The target was acyl carrier protein from Streptomyces.

Target sequence: MADAAASPLTPETVLAAVAESMNAEASAEFRLDTPIVVDSFALVWLQHLLEEKHDLVIDPQYADLQNFSTPQAIYDYIRAHHPDRTGTEAEPAPAAPREEFRATAH

Starting antibody Fv, numbered sequentially along each chain: VH: QVQLVESGGGVVQPGRSLRLSCAASGFTFSDYFMHWVRQTTGKGLEWVAIITLDGRTKYYADSVKGRLTISRDNSKNTLYLQMNSLRVEDTALYYCARNEQTRGRPSFDLDIWGQGTMVTVSS VL: DIQMTQSPSTLSASVGDRVTITCRASQSVFSNLAWYQQKPGKAPNLLIYKASNLQSGVPSRFSGSGSGTEFTLTISSLQPDDFATYYCQQDFILLTFGQGTRVEIK

The predicted pose of the binder on its target:
């Protein structure tokens, strides 16, 4: 029942969670394309944030972690493994710019 | 005084179960990730498990997955390790340890350890 | 699973000697490495975190260096209190300890 109420995750939602997991919330330079290196502590903190704030459980394998090179890549992982939680980002929506084209600057 | 005190160790036969406890005092227990680490003369120090602040996220060493379960009760300031299907190679001194959490880029540094509780698995 | 290998396994040294212990990782752990000291009958004590940062209360004769796959703990002038076993620990992918180095005072 609670899973039906969960809001879809967006690139901005994931960027915020990744930024918090890496103690980068205040940085205007932390964007979806910012190169990152995710260690186990950051991953555990990110999983905690996704579970607490978004009711999403992820279980990445070590091979997946090698591809966690940007916040965008983490979003792409979530979309690929939990498509029901990111909604449909089908092609009909490209007329409305998505966050990845205007990478969030804070 | 920041302190961790383990209990619940003992001598048991293979295939049996034990539950270890770790009582925390002198700090806000719910603000810290917690770990179990075990030690033998043969393998030295071996990390066993980690649990997050609210207990929802847990990770285990491959050697213990499916048999050992970490949990916490923040209202009692207590960490637990449920040990099922015990094997002779689980014989060790079991420590609980607090994860140092400092500002900046944090890491899994274990700054406070208990004295350990001995688990012996033998026929 | 990252393996950590320390060398030497045991060393004997005199008070006043410079002591060097090496830790090697099976793959890069960047600077995600800690050093612990353990005296007989006691729990380990954290000495160095993030490869080179001295934990509060640890004497300045201890230092750490290295990154990637090779790390060094140095005791600049060995004291009688430094008789102990030393462990390195990576935390890039979960946690793995080295097998330990026992330092014996001659």
């Amino acid at each position: 029942m609670a899973d039906a109420a969960a809001s879809p995750l967006t690139p901005e939602t994931v960027l915020a969670a990744v930024a918090e997991s890496m103690n980068a919330e205040a940085s205007a330079e932390f964007r979806l394309d910012t190169p990152i290196v995710v260690d186990s502590f950051a991953l555990v903190w990110l999983q905690h944030l996704l579970e607490e704030k978004h009711d999403l459980v992820i279980d990445p394998q070590y091979a997946d972690l090698q591809n966690f090179s940007t916040p965008q890549a983490i979003y792409d992982y979530i979309r690929a493994h939990h498509p029901d939680r990111t909604g449909t980002e089908a092609e009909p929506a490209p007329a409305a710019p998505r966050e990845e084209f205007r990478a969030t600057a804070h | 005084q920041v302190q961790l005190v383990e209990s619940g160790g003992g001598v048991v036969q293979p295939g049996r179960s034990l539950r270890l406890s770790c009582a925390a005092s002198g700090f806000t227990f719910s603000d810290y990730f917690m770990h179990w680490v075990r030690q033998t003369t043969g393998k030295g120090l071996e990390w066993v498990a980690i649990i997050t602040l609210d207990g929802r996220t847990k990770y285990y060493a491959d050697s213990v997955k499916g048999r050992l379960t970490i949990s916490r009760d923040n209202s009692k300031n207590t960490l637990y390790l449920q040990m099922n299907s015990l094997r002779v190679e689980d014989t060790a001194l079991y420590y609980c340890a607090r994860n140092e959490q400092t500002r900046g880029r944090p890491s899994f540094d274990l700054d406070i350890w208990g004295q350990g509780t001995m688990v012996t698995v033998s026929s | 699973d990252i393996q950590m290998t320390q060398s030497p396994s045991t060393l004997s040294a005199s008070v006043g000697d410079r002591v060097t212990i090496t830790c090697r990782a099976s793959q890069s752990v960047f600077s995600n490495l800690a050093w612990y000291q353990q005296k007989p009958g006691k729990a380990p004590n954290l000495l160095i975190y993030k490869a080179s940062n001295l934990q509060s209360g640890v004497p300045s004769r201890f230092s750490g260096s290295g990154s990637g796959t090779e790390f060094t703990l140095t005791i600049s002038s060995l004291q009688p209190d430094d008789f102990a076993t030393y462990y390195c620990q990576q935390d890039f992918i979960l946690l793995t300890f080295g097998q330990g180095t026992r330092v014996e005072i001659k």

All the structures and binding outcomes that follow were predicted by computer, and none was measured experimentally.

## Mutant 1

The first mutant combined F to A at heavy position 33 with D to E at light position 91, and predicted affinity fell sharply. Heavy F33 had rested against target F41, V44 and W45, while light D91 only grazed target D39 and S40. The mutant could not be placed reliably, perhaps because alanine left that hydrophobic patch uncovered. The starting design remained the baseline.

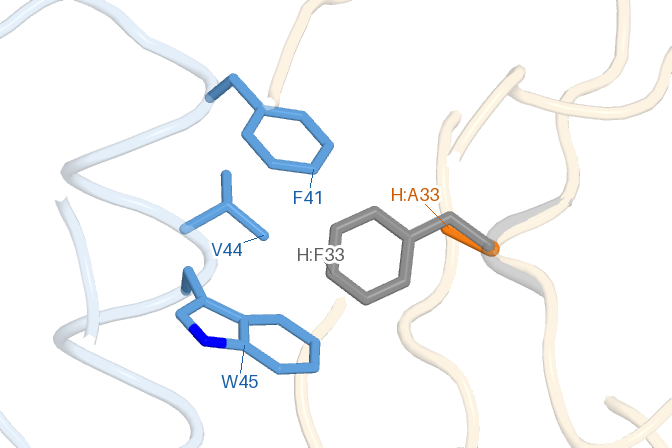
F to A at heavy position 33, overlaid on the earlier pose, with the old side chain gray, the new one orange, and target F41, V44 and W45 blue. Dashes in these pictures mark polar contacts in a single prediction; the discussion ignores those that don't recur across predictions.

## Mutant 2

Next came F to W at heavy position 33 and R to L at heavy position 105. Predicted binding was far weaker, and both were discarded. No trustworthy complex emerged. Since heavy R105 had made no consistent contact, an oversized ring at position 33 seemed the likelier cause.

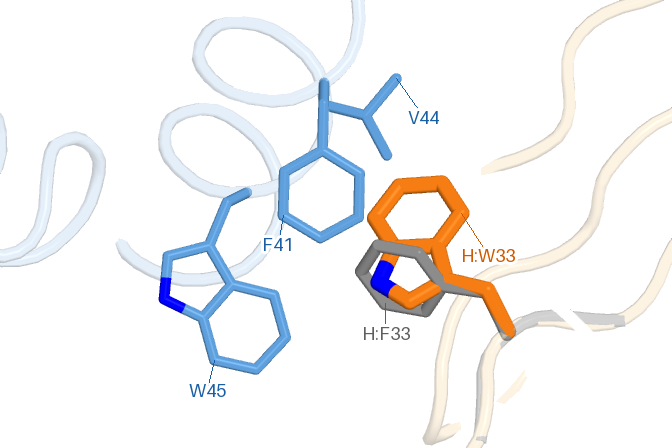
F to W at heavy position 33, overlaid on the earlier pose beside target F41, V44 and W45.

## Mutant 3

With F to L at heavy position 33 and F to P at light position 92, the modelled interface deteriorated badly, and the baseline stood. Light F92 had lain against target V37 and D39, its backbone hydrogen bonding to target S40. The mutant's placement was uncertain, but proline lacks an amide hydrogen and restricts the backbone, which may have disrupted those bonds.

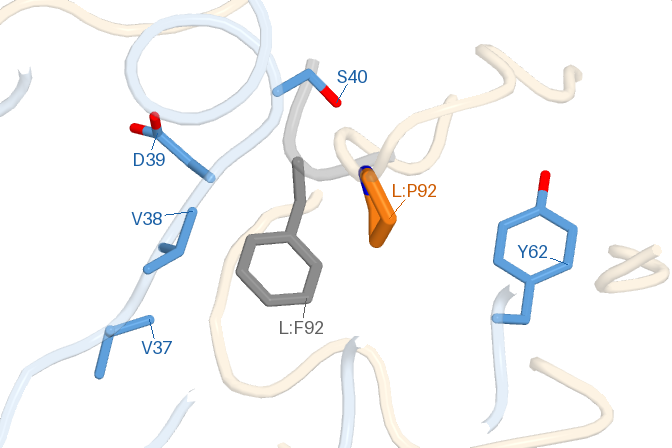
F to P at light position 92, near target V37, D39 and S40.

## Mutant 4

N to L at heavy position 99, together with N to H at light position 32, was expected to hurt greatly and was dropped. Heavy N99 had only brushed target F41, whereas light N32 had hydrogen bonded to target D39. Without a dependable structure for the mutant, the contacts could not settle the cause.

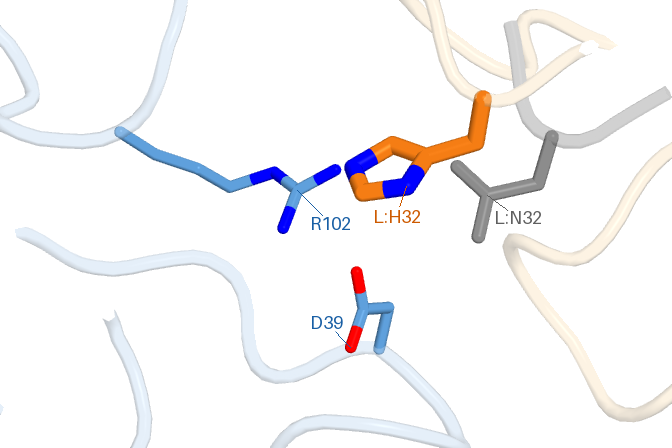
N to H at light position 32, with target D39 and R102.

## Mutant 5

A single mutation, R to Y at heavy position 56, left predicted affinity about level and was not kept. Arginine had formed a salt bridge with target D55 and a hydrogen bond to the backbone of target E51. Tyrosine simply leaned on target E51 and E52, suggesting that packing could stand in for those polar contacts.

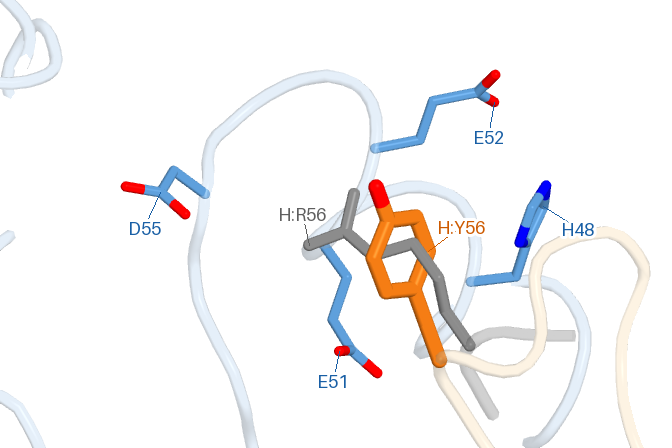
R to Y at heavy position 56, beside target E51, E52 and D55.

## Mutant 6

This mutant paired S to T at heavy position 107 with I to D at light position 93. Predicted affinity rose, and it became the baseline. Heavy T107 skimmed target F41, as serine had, and also target D39. Light D93 gave up isoleucine's contact with target Y62 and just reached target S40. Such faint contacts did not explain the gain, and neither mutation was tested alone.

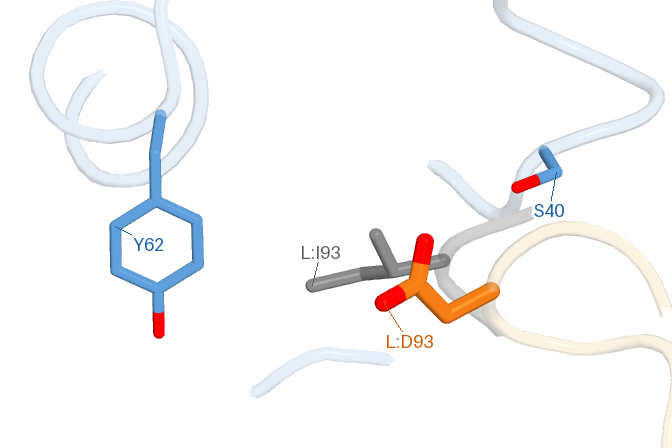
I to D at light position 93, with target S40 and Y62.

## Mutant 7

S to F at light position 31 and N to A at light position 32 made predicted binding much weaker than the new baseline's, so neither stayed. Position 31 had no stable contact before or after. Alanine lost the hydrogen bond to target D39, a plausible cost that a new contact between heavy R105 and target M22 apparently failed to repay.

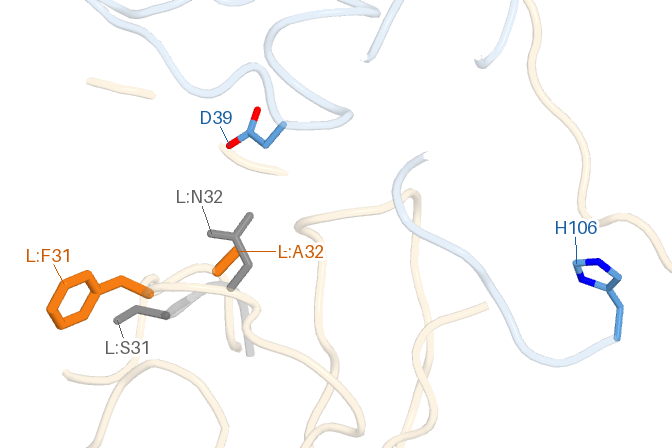
N to A at light position 32 and S to F at light position 31, with target D39 and H106.

## Mutant 8

After R to K at heavy position 105, predicted binding was essentially unchanged, and arginine was retained. Both positively charged side chains merely grazed target N23, so there was probably little to gain or lose.

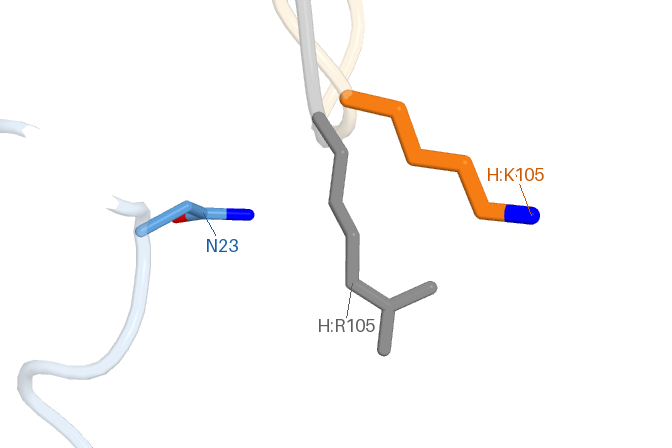
R to K at heavy position 105, near target N23.

## Mutant 9

When F to T at light position 30 accompanied N to H at light position 32, predicted affinity fell steeply, and the pair was rejected. Position 30 had no lasting contact in either baseline or mutant. Histidine kept a hydrogen bond to target D39 and pressed against it, but the antibody shifted on the target. That bond alone was evidently not enough, and side-chain shape may also have mattered.

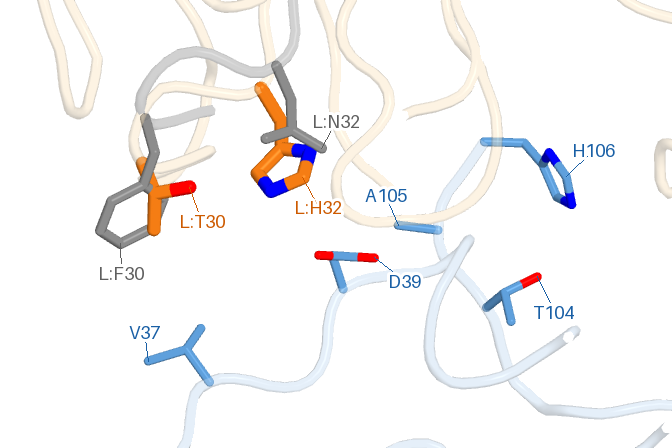
N to H at light position 32 and F to T at light position 30, near target V37 and D39.

## Mutant 10

F to L at light position 30 was expected neither to help nor to hurt, and the baseline held. Leucine made only glancing contact with target V37 and T104. The ring thus seemed dispensable, which cast more suspicion on the previous mutant's histidine, although threonine was never tested alone.

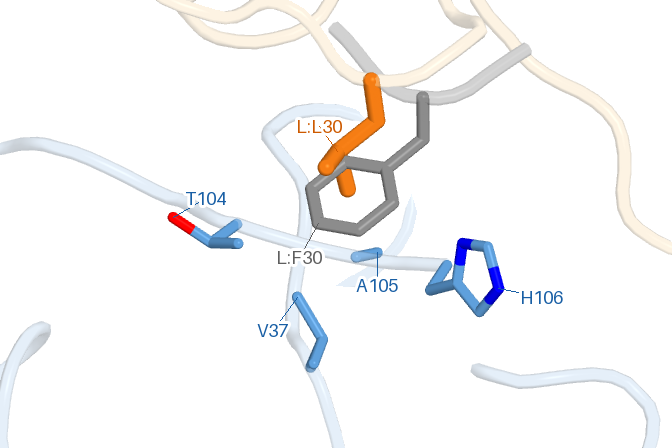
F to L at light position 30, with target V37 and T104.

## Mutant 11

With G to Q at heavy position 104, predicted affinity hardly moved, so glycine stayed. Its backbone hydrogen bond to target N23 gave way to a faint touch, and heavy L53 lost contact with target W45. Neither interaction appeared essential.

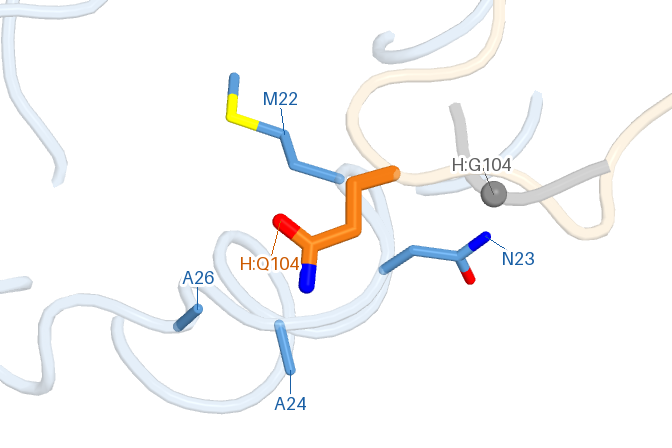
G to Q at heavy position 104, near target M22, N23 and A24.

## Mutant 12

L to V at heavy position 53 came with F to T at heavy position 108. The modelled interface deteriorated severely, and both were set aside. Heavy L53 had touched target W45 and H48, while heavy F108 had covered target S40, F41 and V44. No reliable arrangement emerged, possibly because shrinking both side chains removed too much hydrophobic surface.

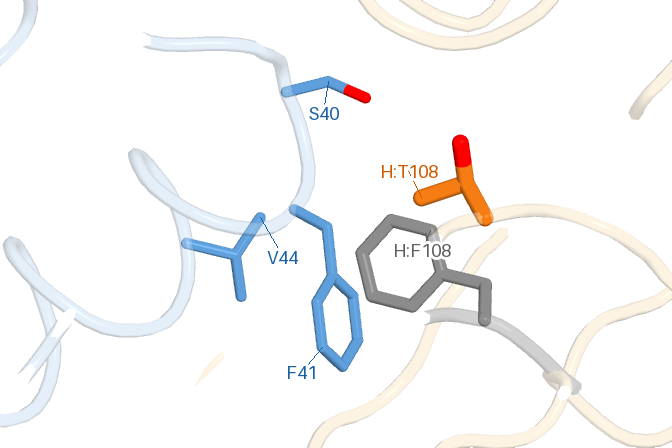
F to T at heavy position 108, with target S40, F41 and V44.

## Mutant 13

For R to Q at heavy position 105 plus F to G at light position 92, predicted affinity was far lower, leaving the baseline in place. The complex could not be modelled with confidence. Heavy R105 had scarcely met target N23, so I suspected the glycine, which removed the ring beside target V37 and D39 and may have loosened the backbone holding target S40.

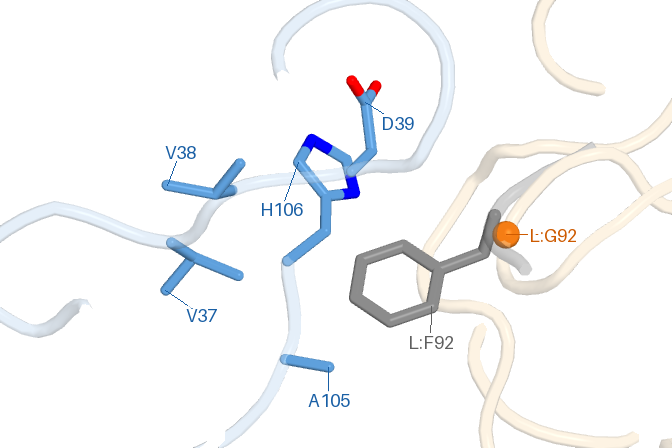
F to G at light position 92, overlaid on the earlier pose near target V37, V38 and D39.

## Mutant 14

R to N at heavy position 56 and F to Q at light position 92 gave much weaker predicted binding and were not adopted. Asparagine lost the salt bridge to target D55 and most contact with target E51. Glutamine preserved the backbone bonds to target S40 but lost target V37, and heavy Q101 came away from target F41. Since tyrosine at heavy position 56 had managed without the salt bridge, lost packing at either site seemed the better explanation.

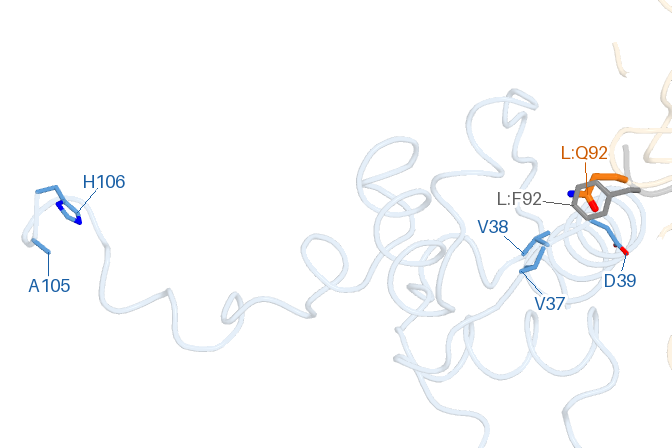
F to Q at light position 92, near target V37, V38 and D39.

## Mutant 15

With Y to W at heavy position 59, the modelled interface improved, giving a new baseline. Tyrosine had sat against target V44 and Q47, whereas tryptophan reached target L43 and still hydrogen bonded to Q47. The antibody also shifted: heavy F33 gained target H48, while heavy L53 and Q101 lost target W45 and F41, respectively. The larger ring, still able to donate a hydrogen bond, may have fitted this helix better.

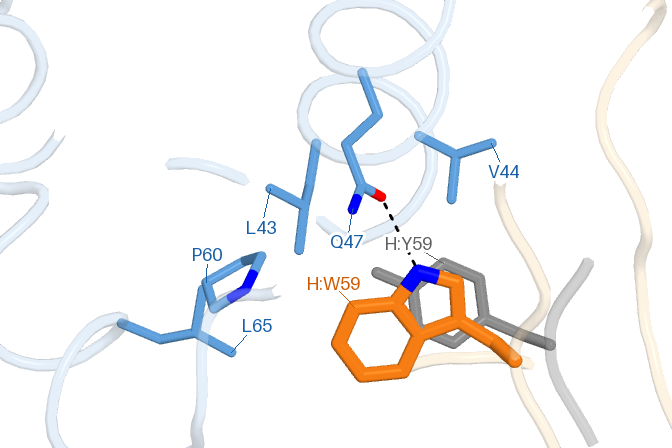
Y to W at heavy position 59, beside target L43, V44 and Q47.

## Mutant 16

D to S at heavy position 54 was combined with T to I at heavy position 57. Predicted binding was stronger, and both were carried forward. Aspartate had held a negative charge near the likewise negative target E51, and serine offered a hydrogen bond instead. Isoleucine surrendered threonine's hydrogen bond to E51 but nestled against target Q47 and E51. Relieved repulsion, added packing or both could have accounted for the gain.

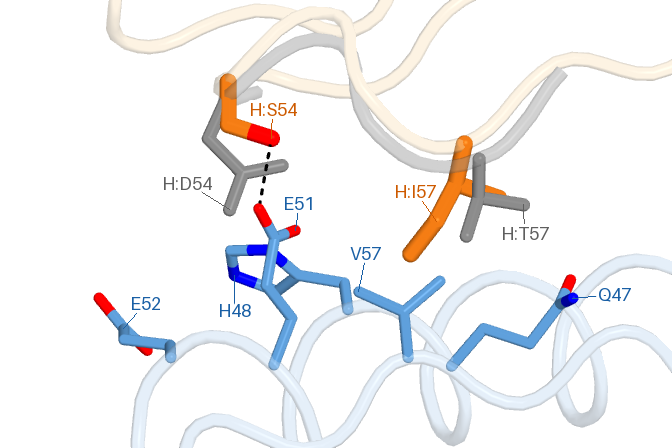
T to I at heavy position 57 and D to S at heavy position 54, with target Q47, H48 and E51.

## What the predictions favored

The best design was mutant 16, carrying heavy S54, I57, W59 and T107 and light D93. Its interface was modelled with confidence, and its predicted affinity was far higher than at the start.

Final sequence: VH: QVQLVESGGGVVQPGRSLRLSCAASGFTFSDYFMHWVRQTTGKGLEWVAIITLSGRIKWYADSVKGRLTISRDNSKNTLYLQMNSLRVEDTALYYCARNEQTRGRPTFDLDIWGQGTMVTVSS VL: DIQMTQSPSTLSASVGDRVTITCRASQSVFSNLAWYQQKPGKAPNLLIYKASNLQSGVPSRFSGSGSGTEFTLTISSLQPDDFATYYCQQDFDLLTFGQGTRVEIK

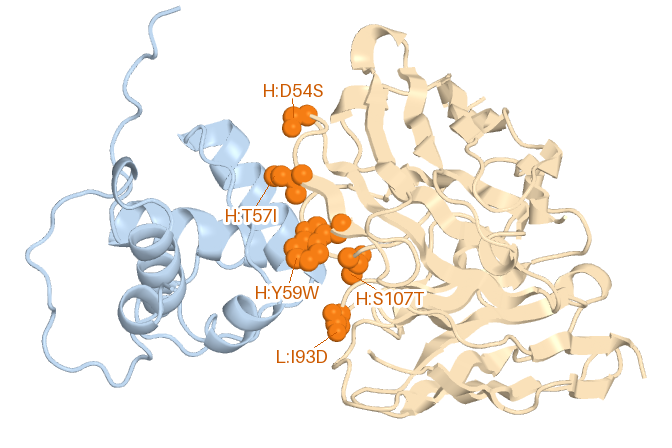
The final complex, with the target pale blue, the antibody pale orange and the mutated side chains as orange spheres.

So what did this target want? The predictions favored aromatic side chains along its helix: heavy F108 over target F41 and V44, heavy F33 against target V44, W45 and H48, and heavy W59 on target L43 and Q47. Around target E51, they favored a neutral hydrogen bond donor at heavy position 54 paired with a hydrophobic residue at 57, and accepted arginine or tyrosine at 56. At target V37, D39 and S40, they favored the small amide of light N32, the ring of light F92, and backbone hydrogen bonds from light F92 and L94.

Peripheral sites, light 30 and heavy 104 and 105, tolerated single mutations without predicted benefit. Although the evidence came from paired mutations, the predictions argued against placing an acid beside target E51, resizing heavy F33, shrinking heavy F108, or replacing light N32 or F92.